The binder covered a largely nonpolar patch on eukaryotic translation initiation factor 4E-2 from Trichinella. The patch comprised one face of a helix and the neighbouring loops, with exposed tryptophans in it and arginines at its rim. The binder was a 71-residue minibinder with three helices. All complexes described here were computer models, and the binding outcomes were predictions drawn from them rather than measurements.

Target sequence: MKRKQKSKSYKLNETWTMWMCKSEVRPSHGNWETNLVQLEKLRTAEEFWELYRKLPKPSELPANEHMFLFKRSVVPIWSDPENLDGCRITLKVERQVDNGQQCDVYWHELVAAALEGRFGWCDTYVNGVSVGSDANVLKLRIWVRAYNGVAIQWMIRLAASRFLGCNIADLTVHKDLSRNLCRW

Starting binder: MNKYRRVRGNPAYERENDALEAEFYRELAEAARAHRAAGGTPESQAELNRKQKELAVRQFEKGEALVDKYL

A model of the two together, with the target as the first chain:
């Protein structure tokens, strides 16, 4: 009887959108919108965690499949105006070491941190987070909007290393989003 | 348990951490203004990057010390 609807009372700091890419074939230029599926817009923690339980774990993702959790209507592609000139912070996890289980833990912590705004004052620079499968590697990513300089990405890497419990050196920055509009 | 979770929600910790973050943000804004005042050249961009890295490392060190204080 006291099994509470605790998550139903927790509004998220933003409306968030869950996306999936289920294409096994890397999209050619101009067809990547057909590869993305918008699953659900989420306004409460209960809505998110209910969906989360139904989604595959990162360790269960086939090669070249991705999940994206993005703020509002930001599309998880480089050409979205919010993503232009930004960067991605990537954590690679070898799938074969533990059948991807560490990545399942990291993904859970990363989405929880994003929804709770655990990047502190840097939260406004985080557009979304993603996880994708690429052969024997799982990649967790934090998508960061444009900022002139390096301080924001450093602080996001520091925050992430803390809540994930990983080495900050393994959180690498990639700034080529604006050069290739056909990639995620 | 992750030590950062152990201090999260402690009002005294949160107040001091907010103050550290506010100071950091102010210093970032000052560095950005100096970059613009220098003309936004490739040279001033390199100096901005250097200063921002310095500020971020210092902020990390201060944050770690603050967490340790409240463990």
């Amino acid at each position: 009887m006291k099994r509470k609807q605790k998550s139903k009372s927790y509004k998220l700091n933003e409306t968030w959108t869950m996306w999936m890419c289920k294409s096994e074939v890397r999209p050619s230029h101009g067809n990547w919108e057909t590869n993305l599926v918008q699953l659900e817009k989420l306004r409460t923690a209960e809505e998110f965690w209910e969906l989360y339980r139904k989604l595959p774990k990162p360790s269960e993702l086939p090669a070249n499949e991705h999940m994206f959790l993005f703020k509002r209507s930001v599309v998880p592609i480089w050409s979205d105006p919010e993503n232009l000139d930004g960067c991605r912070i990537t954590l690679k996890v070898e799938r074969q070491v533990d059948n991807g289980q560490q990545c399942d833990v990291y993904w859970h912590e990363l989405v929880a941190a994003a929804l709770e705004g655990r990047f502190g004052w840097c939260d406004t620079y985080v557009n979304g987070v993603s996880v994708g499968s690429d052969a024997n590697v799982l990649k967790l990513r934090i998508w960061v909007r444009a900022y002139n300089g390096v301080a924001i990405q450093w602080m996001i890497r520091l925050a992430a290393s803390r809540f994930l419990g990983c080495n900050i050196a393994d959180l690498t920055v990639h700034k080529d989003l604006s050069r290739n509009l056909c990639r995620w | 348990m992750n030590k950062y979770r152990r201090v999260r929600g402690n009002p005294a910790y949160e107040r001091e951490n907010d103050a550290l973050e506010a100071e950091f943000y102010r210093e970032l804004a000052e560095a950005a203004r100096a970059h613009r005042a220098a003309g936004g050249t490739p040279e001033s961009q390199a100096e901005l990057n250097r200063k921002q890295k310095e500020l971020a490392v210092r902020q990390f060190e201060k944050g770690e010390a603050l967490v340790d204080k409240y463990l």

Each mutant was made from the best design so far and compared with it, beginning with the starting binder. Edited positions always belong to the binder.

## Mutant 1: F60P

F60, in helix 3, lay against the target's L158 and R162. Proline there was predicted to be tolerated, but was not kept. The mutant could not be placed reliably on the target, so this is weak evidence that proline, which usually disrupts helices, suits the position.

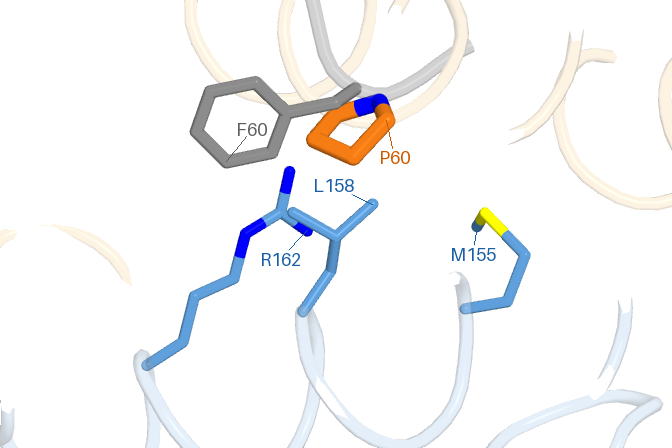
F60P overlaid on the earlier pose near target M155, L158 and R162, with the old side chain gray, the new one orange and target residues blue. The close-ups each come from a single predicted structure, whose polar contacts are dashed; the discussion ignores those that don't recur across predictions.

## Mutant 2: F24V

F24, in helix 2, rested on the target's W121 and M155. Valine was predicted to diminish binding. No trustworthy pose emerged, but the shorter side chain probably could not span both nonpolar partners.

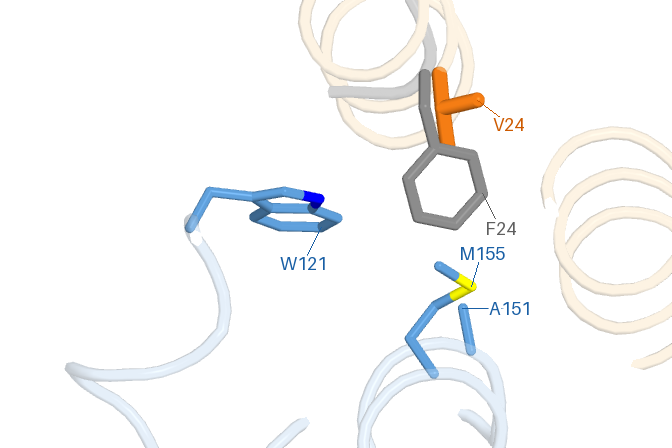
F24V overlaid on the earlier pose, with target W121, A151 and M155.

## Mutant 3: F60D

This edit replaced the ring beside target L158 and R162 with a small acid. The calculation disfavored it and left the binder's placement uncertain. Any attraction to R162 presumably failed to repay the cost of putting a charge against leucine.

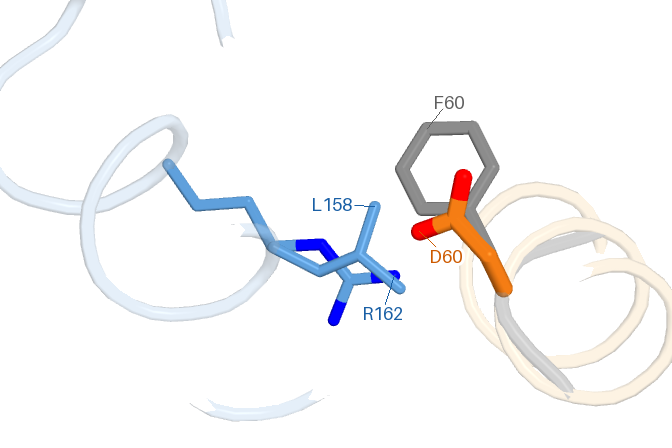
F60D overlaid on the earlier pose, with target L158 and R162.

## Mutant 4: E64Q

E64, in helix 3, formed a salt bridge with target R162. Its neutral counterpart was predicted to leave binding about unchanged and was not adopted. Q64 made no lasting contact, while the binder's A56 and F60 picked up target M155 and A159. Either the salt bridge contributed little or such adjustments offset its loss.

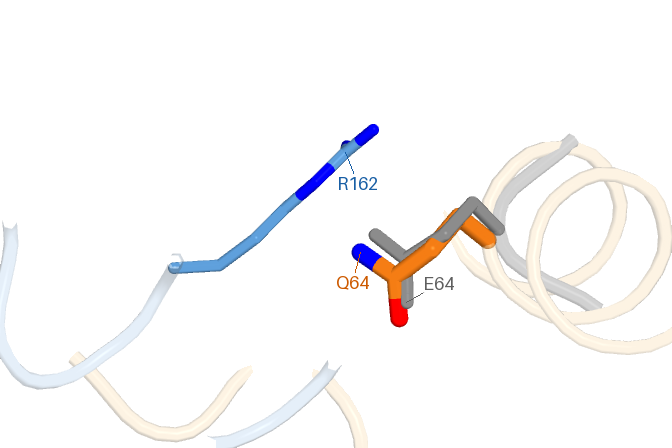
E64Q near target R162, with the old binder overlaid on the new pose.

## Mutant 5: Q45L

Q45, in helix 3, hydrogen-bonded to N148 in a target loop. Leucine was expected to hurt. The model settled on no dependable arrangement, but a leucine side chain cannot form that bond, which may explain the loss.

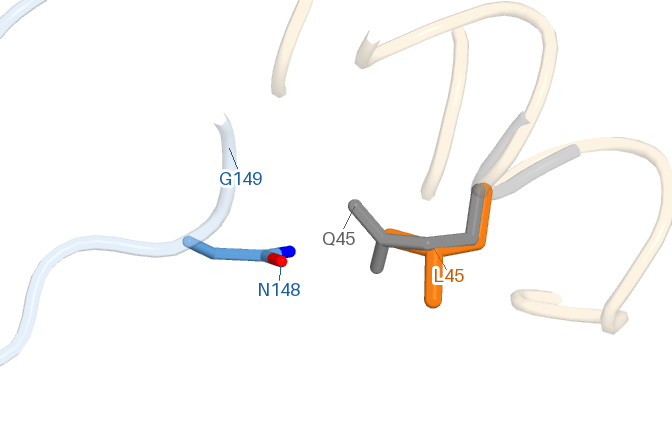
Q45L overlaid on the earlier pose, with target N148 and G149.

## Mutant 6: L28I

L28, in helix 2, touched target W121 and A151. Isoleucine was predicted to be tolerated, with no gain, so leucine stayed. I28 kept only A151, and the binder's V57 reached target W154. The position seemed to accept a change of shape that preserved its nonpolar character.

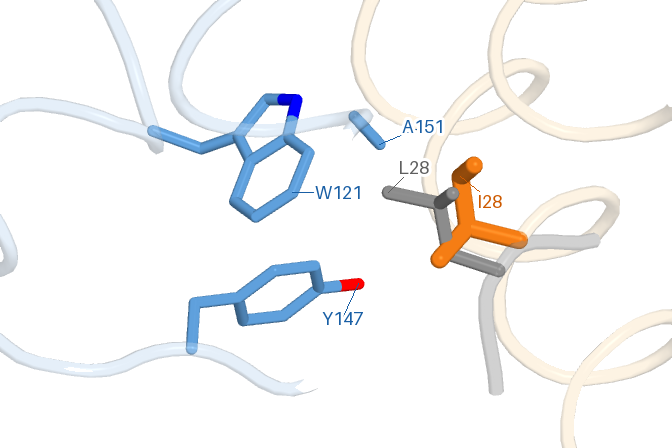
L28I with target W121, Y147 and A151.

## Mutant 7: Q52S

Q52, in helix 3, hydrogen-bonded to target Y147 and to the backbone of N148, V150 and A151. The serine mutant was predicted to bind worse. Its pose was unreliable, though serine was probably too short to maintain this network where the target's loop entered the helix.

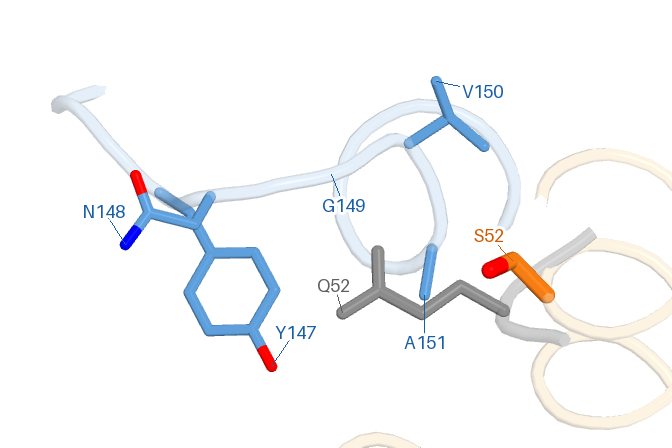
Q52S with target residues Y147 through A151.

## Mutant 8: K53F

K53, in helix 3, lay along the ring of target W154. Phenylalanine was predicted to be damaging. With no credible pose to inspect, the cause remained unclear; offering the tryptophan a purely nonpolar ring was apparently not enough.

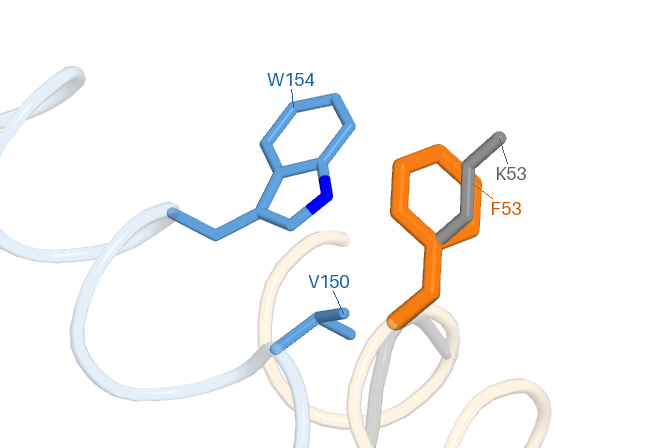
K53F overlaid on the earlier pose, with target V150 and W154.

## Mutant 9: Y25F

Y25, in helix 2, leaned on target W121. Removing its hydroxyl was predicted to boost binding, and this mutant became the best design so far. F25 touched C122 and I152 as well as W121, and the binder's D18 and E21 gained hydrogen bonds to W121. Without a polar tip, the ring probably settled more easily among these nonpolar side chains.

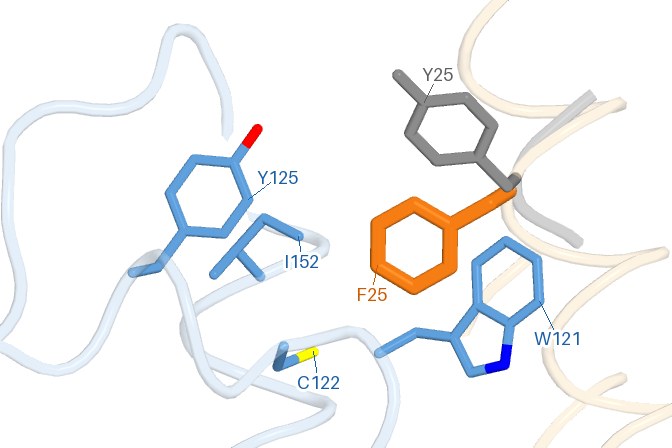
Y25F with target W121, C122, Y125 and I152.

## Mutant 10: E21K

E21, in helix 2, touched target W121 and hydrogen-bonded to its backbone. Reversing the charge was predicted to boost binding greatly, and E21K was carried forward with Y25F.

K21 stayed against W121 without the hydrogen bond, and the binder moved on the target. Near its N-terminus, N2 gained a hydrogen bond to target E116, Y4 moved from target R162 to R118, and R8 was no longer close to the like charge of R118, although R5 lost a salt bridge to target E109. Lysine can pair well with a tryptophan ring, but the benefit may have come as much from this repositioning.

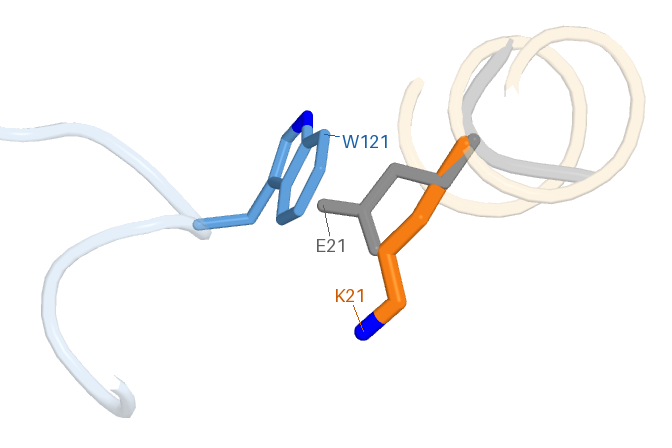
E21K beside target W121, with the old binder overlaid on the new pose.

## Mutant 11: Q52D

By now Q52 touched target V150 and A151 and hydrogen-bonded only to the V150 backbone. Aspartate was predicted to be advantageous and joined the best design so far. D52 bonded to the backbone of both residues, while the binder's N17 and L20 gained contacts with target W121. A carboxylate suits the free backbone NH groups at the start of a helix, so D52 probably capped the target's helix in a way serine could not.

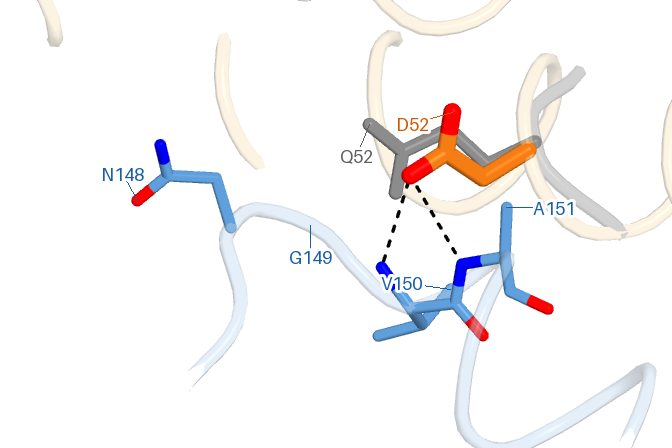
Q52D with target N148, G149, V150 and A151.

## Mutant 12: F60E

In the updated design, F60 contacted target M155, L158, A159 and R162. Glutamate was predicted to diminish binding sharply, and no convincing complex was found. As with aspartate, a charged group was probably a poor cover for this mostly nonpolar stretch of helix.

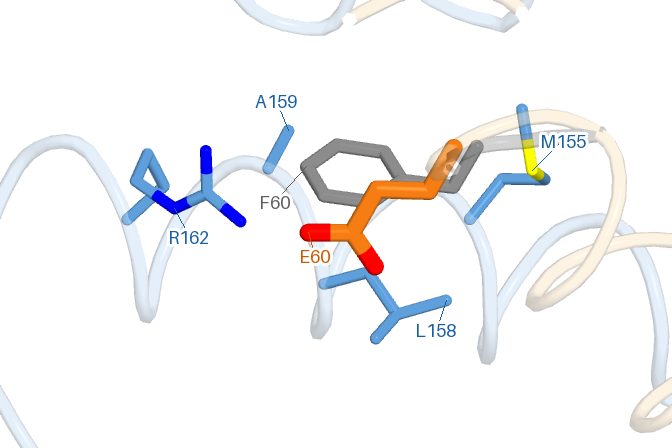
F60E overlaid on the earlier pose, with target M155, L158, A159 and R162.

## Mutant 13: F60R

Here a long, positive side chain replaced the same ring against target M155, L158, A159 and R162. The calculation strongly disfavored it and could not position the binder with confidence. Repulsion from R162 may have contributed, but since acids also fared badly, charge of either sign seemed unwelcome.

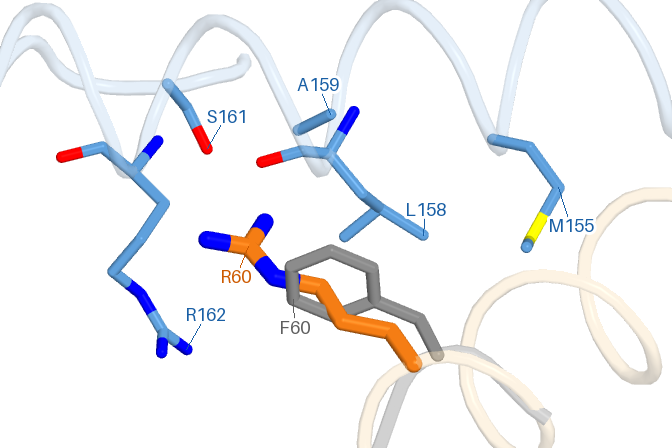
F60R overlaid on the earlier pose, with target M155, L158, A159, S161 and R162.

## Mutant 14: N17W

N17, in helix 2, hydrogen-bonded to target W121. The tryptophan mutant was predicted to bind worse. W17 touched W121 without that bond, and the binder's L28 traded target A151 and I152 for Y147. The bulky ring may have nudged helix 2 out of its fit.

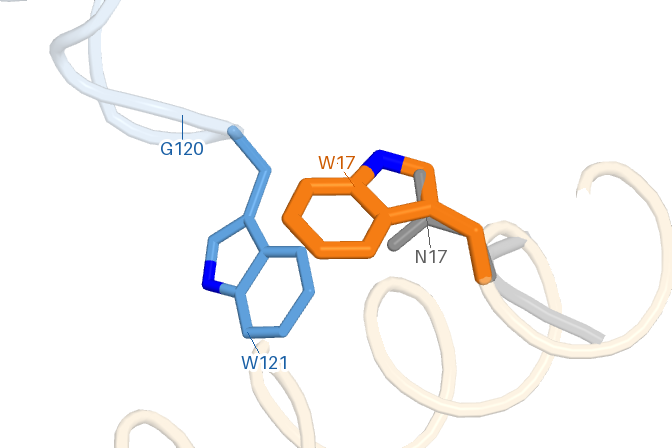
N17W with target G120 and W121.

## Mutant 15: F25N

F25 now sat against target W121 and Y125. Asparagine was predicted to be very damaging. N25 held no persistent contact, and the binder's L20 and F24 also lost some of theirs. The ring at position 25 thus appeared to steady its neighbours on helix 2, which a small polar group could not do.

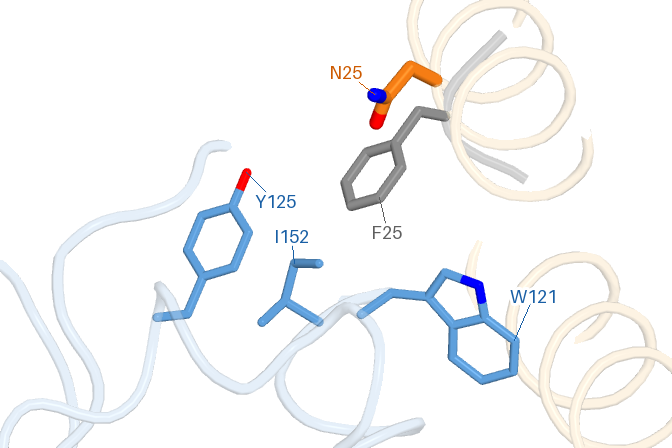
F25N with target W121, Y125 and I152.

## Mutant 16: K53Y

K53 still lay along target W154. Tyrosine was expected neither to help nor to hurt, and lysine was retained. Y53 kept the W154 contact, and the binder's E61 gained a salt bridge to target R162 while L28 lost target A151. An aromatic ring could therefore fit here. Phenylalanine had been tried in an earlier design, so the difference cannot be assigned to the hydroxyl alone.

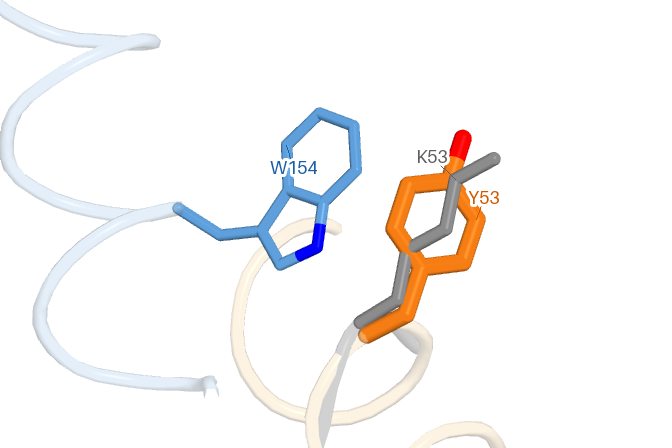
K53Y with target W154.

## Mutant 17: N17F

Phenylalanine replaced the asparagine that hydrogen-bonded to target W121. This was predicted to diminish binding. F17 touched target G120 and W121, but the bond was gone and L28 again lost target I152. Both aromatic edits suggested that a small polar partner served better here than added bulk.

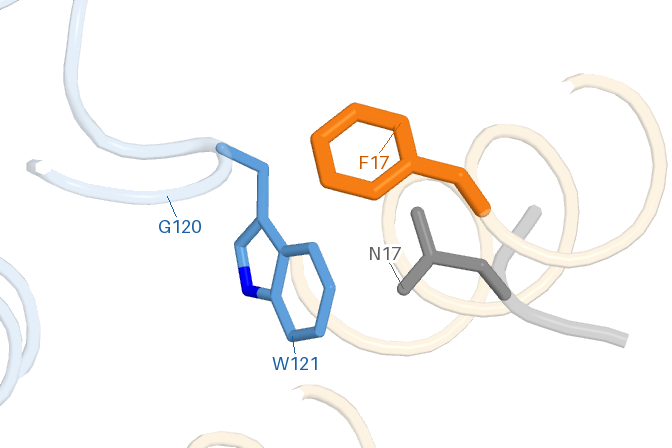
N17F with target G120 and W121.

## Mutant 18: K53R

This edit exchanged the lysine on target W154 for another long, positive side chain. Arginine was predicted to bind about equally well and was not taken forward. R53 kept the same contact, probably because it could lie along the ring much as lysine did.

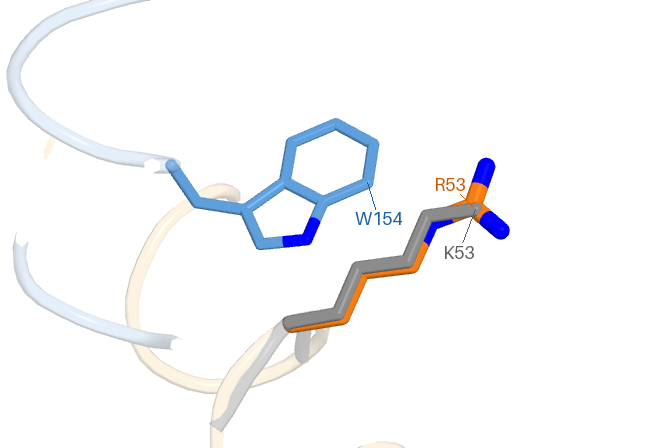
K53R with target W154.

## The final design and what the target wants

The best design overall was Y25F + E21K + Q52D. It was predicted to bind far better than the starting binder, and its interface was modelled with confidence.

Final binder: MNKYRRVRGNPAYERENDALKAEFFRELAEAARAHRAAGGTPESQAELNRKDKELAVRQFEKGEALVDKYL

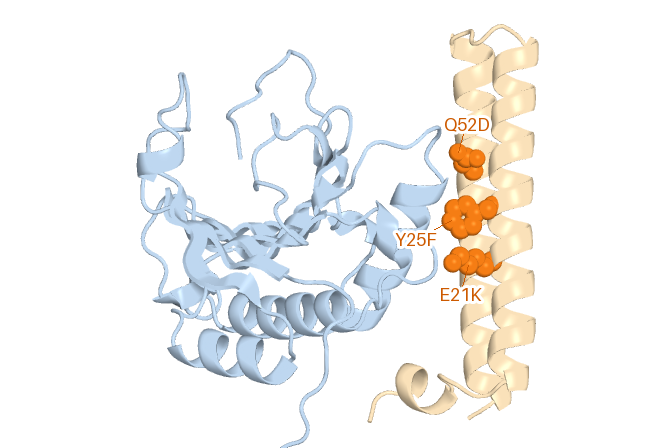
The final complex, with the target pale blue, the binder pale orange and the side chains that differ from the start as orange spheres.

The predictions favored surrounding target W121 with the binder's helix 2: phenylalanines at 24 and 25, lysine rather than glutamate at 21, and hydrogen-bonding asparagine at 17. Leucine or isoleucine served at 28, next to target A151.

On helix 3, they favored aspartate at 52 to meet the backbone of target V150 and A151, and phenylalanine at 60 to cover target M155 through R162. Position 53, against target W154, accepted lysine, arginine or tyrosine. The salt bridge from E64 to target R162 appeared dispensable in the starting design.

The calculations argued against charge at 60, valine at 24, asparagine at 25, aromatic bulk at 17 and serine at 52. Leucine at 45 and phenylalanine at 53 were also disfavored, though both were tested only in the starting design.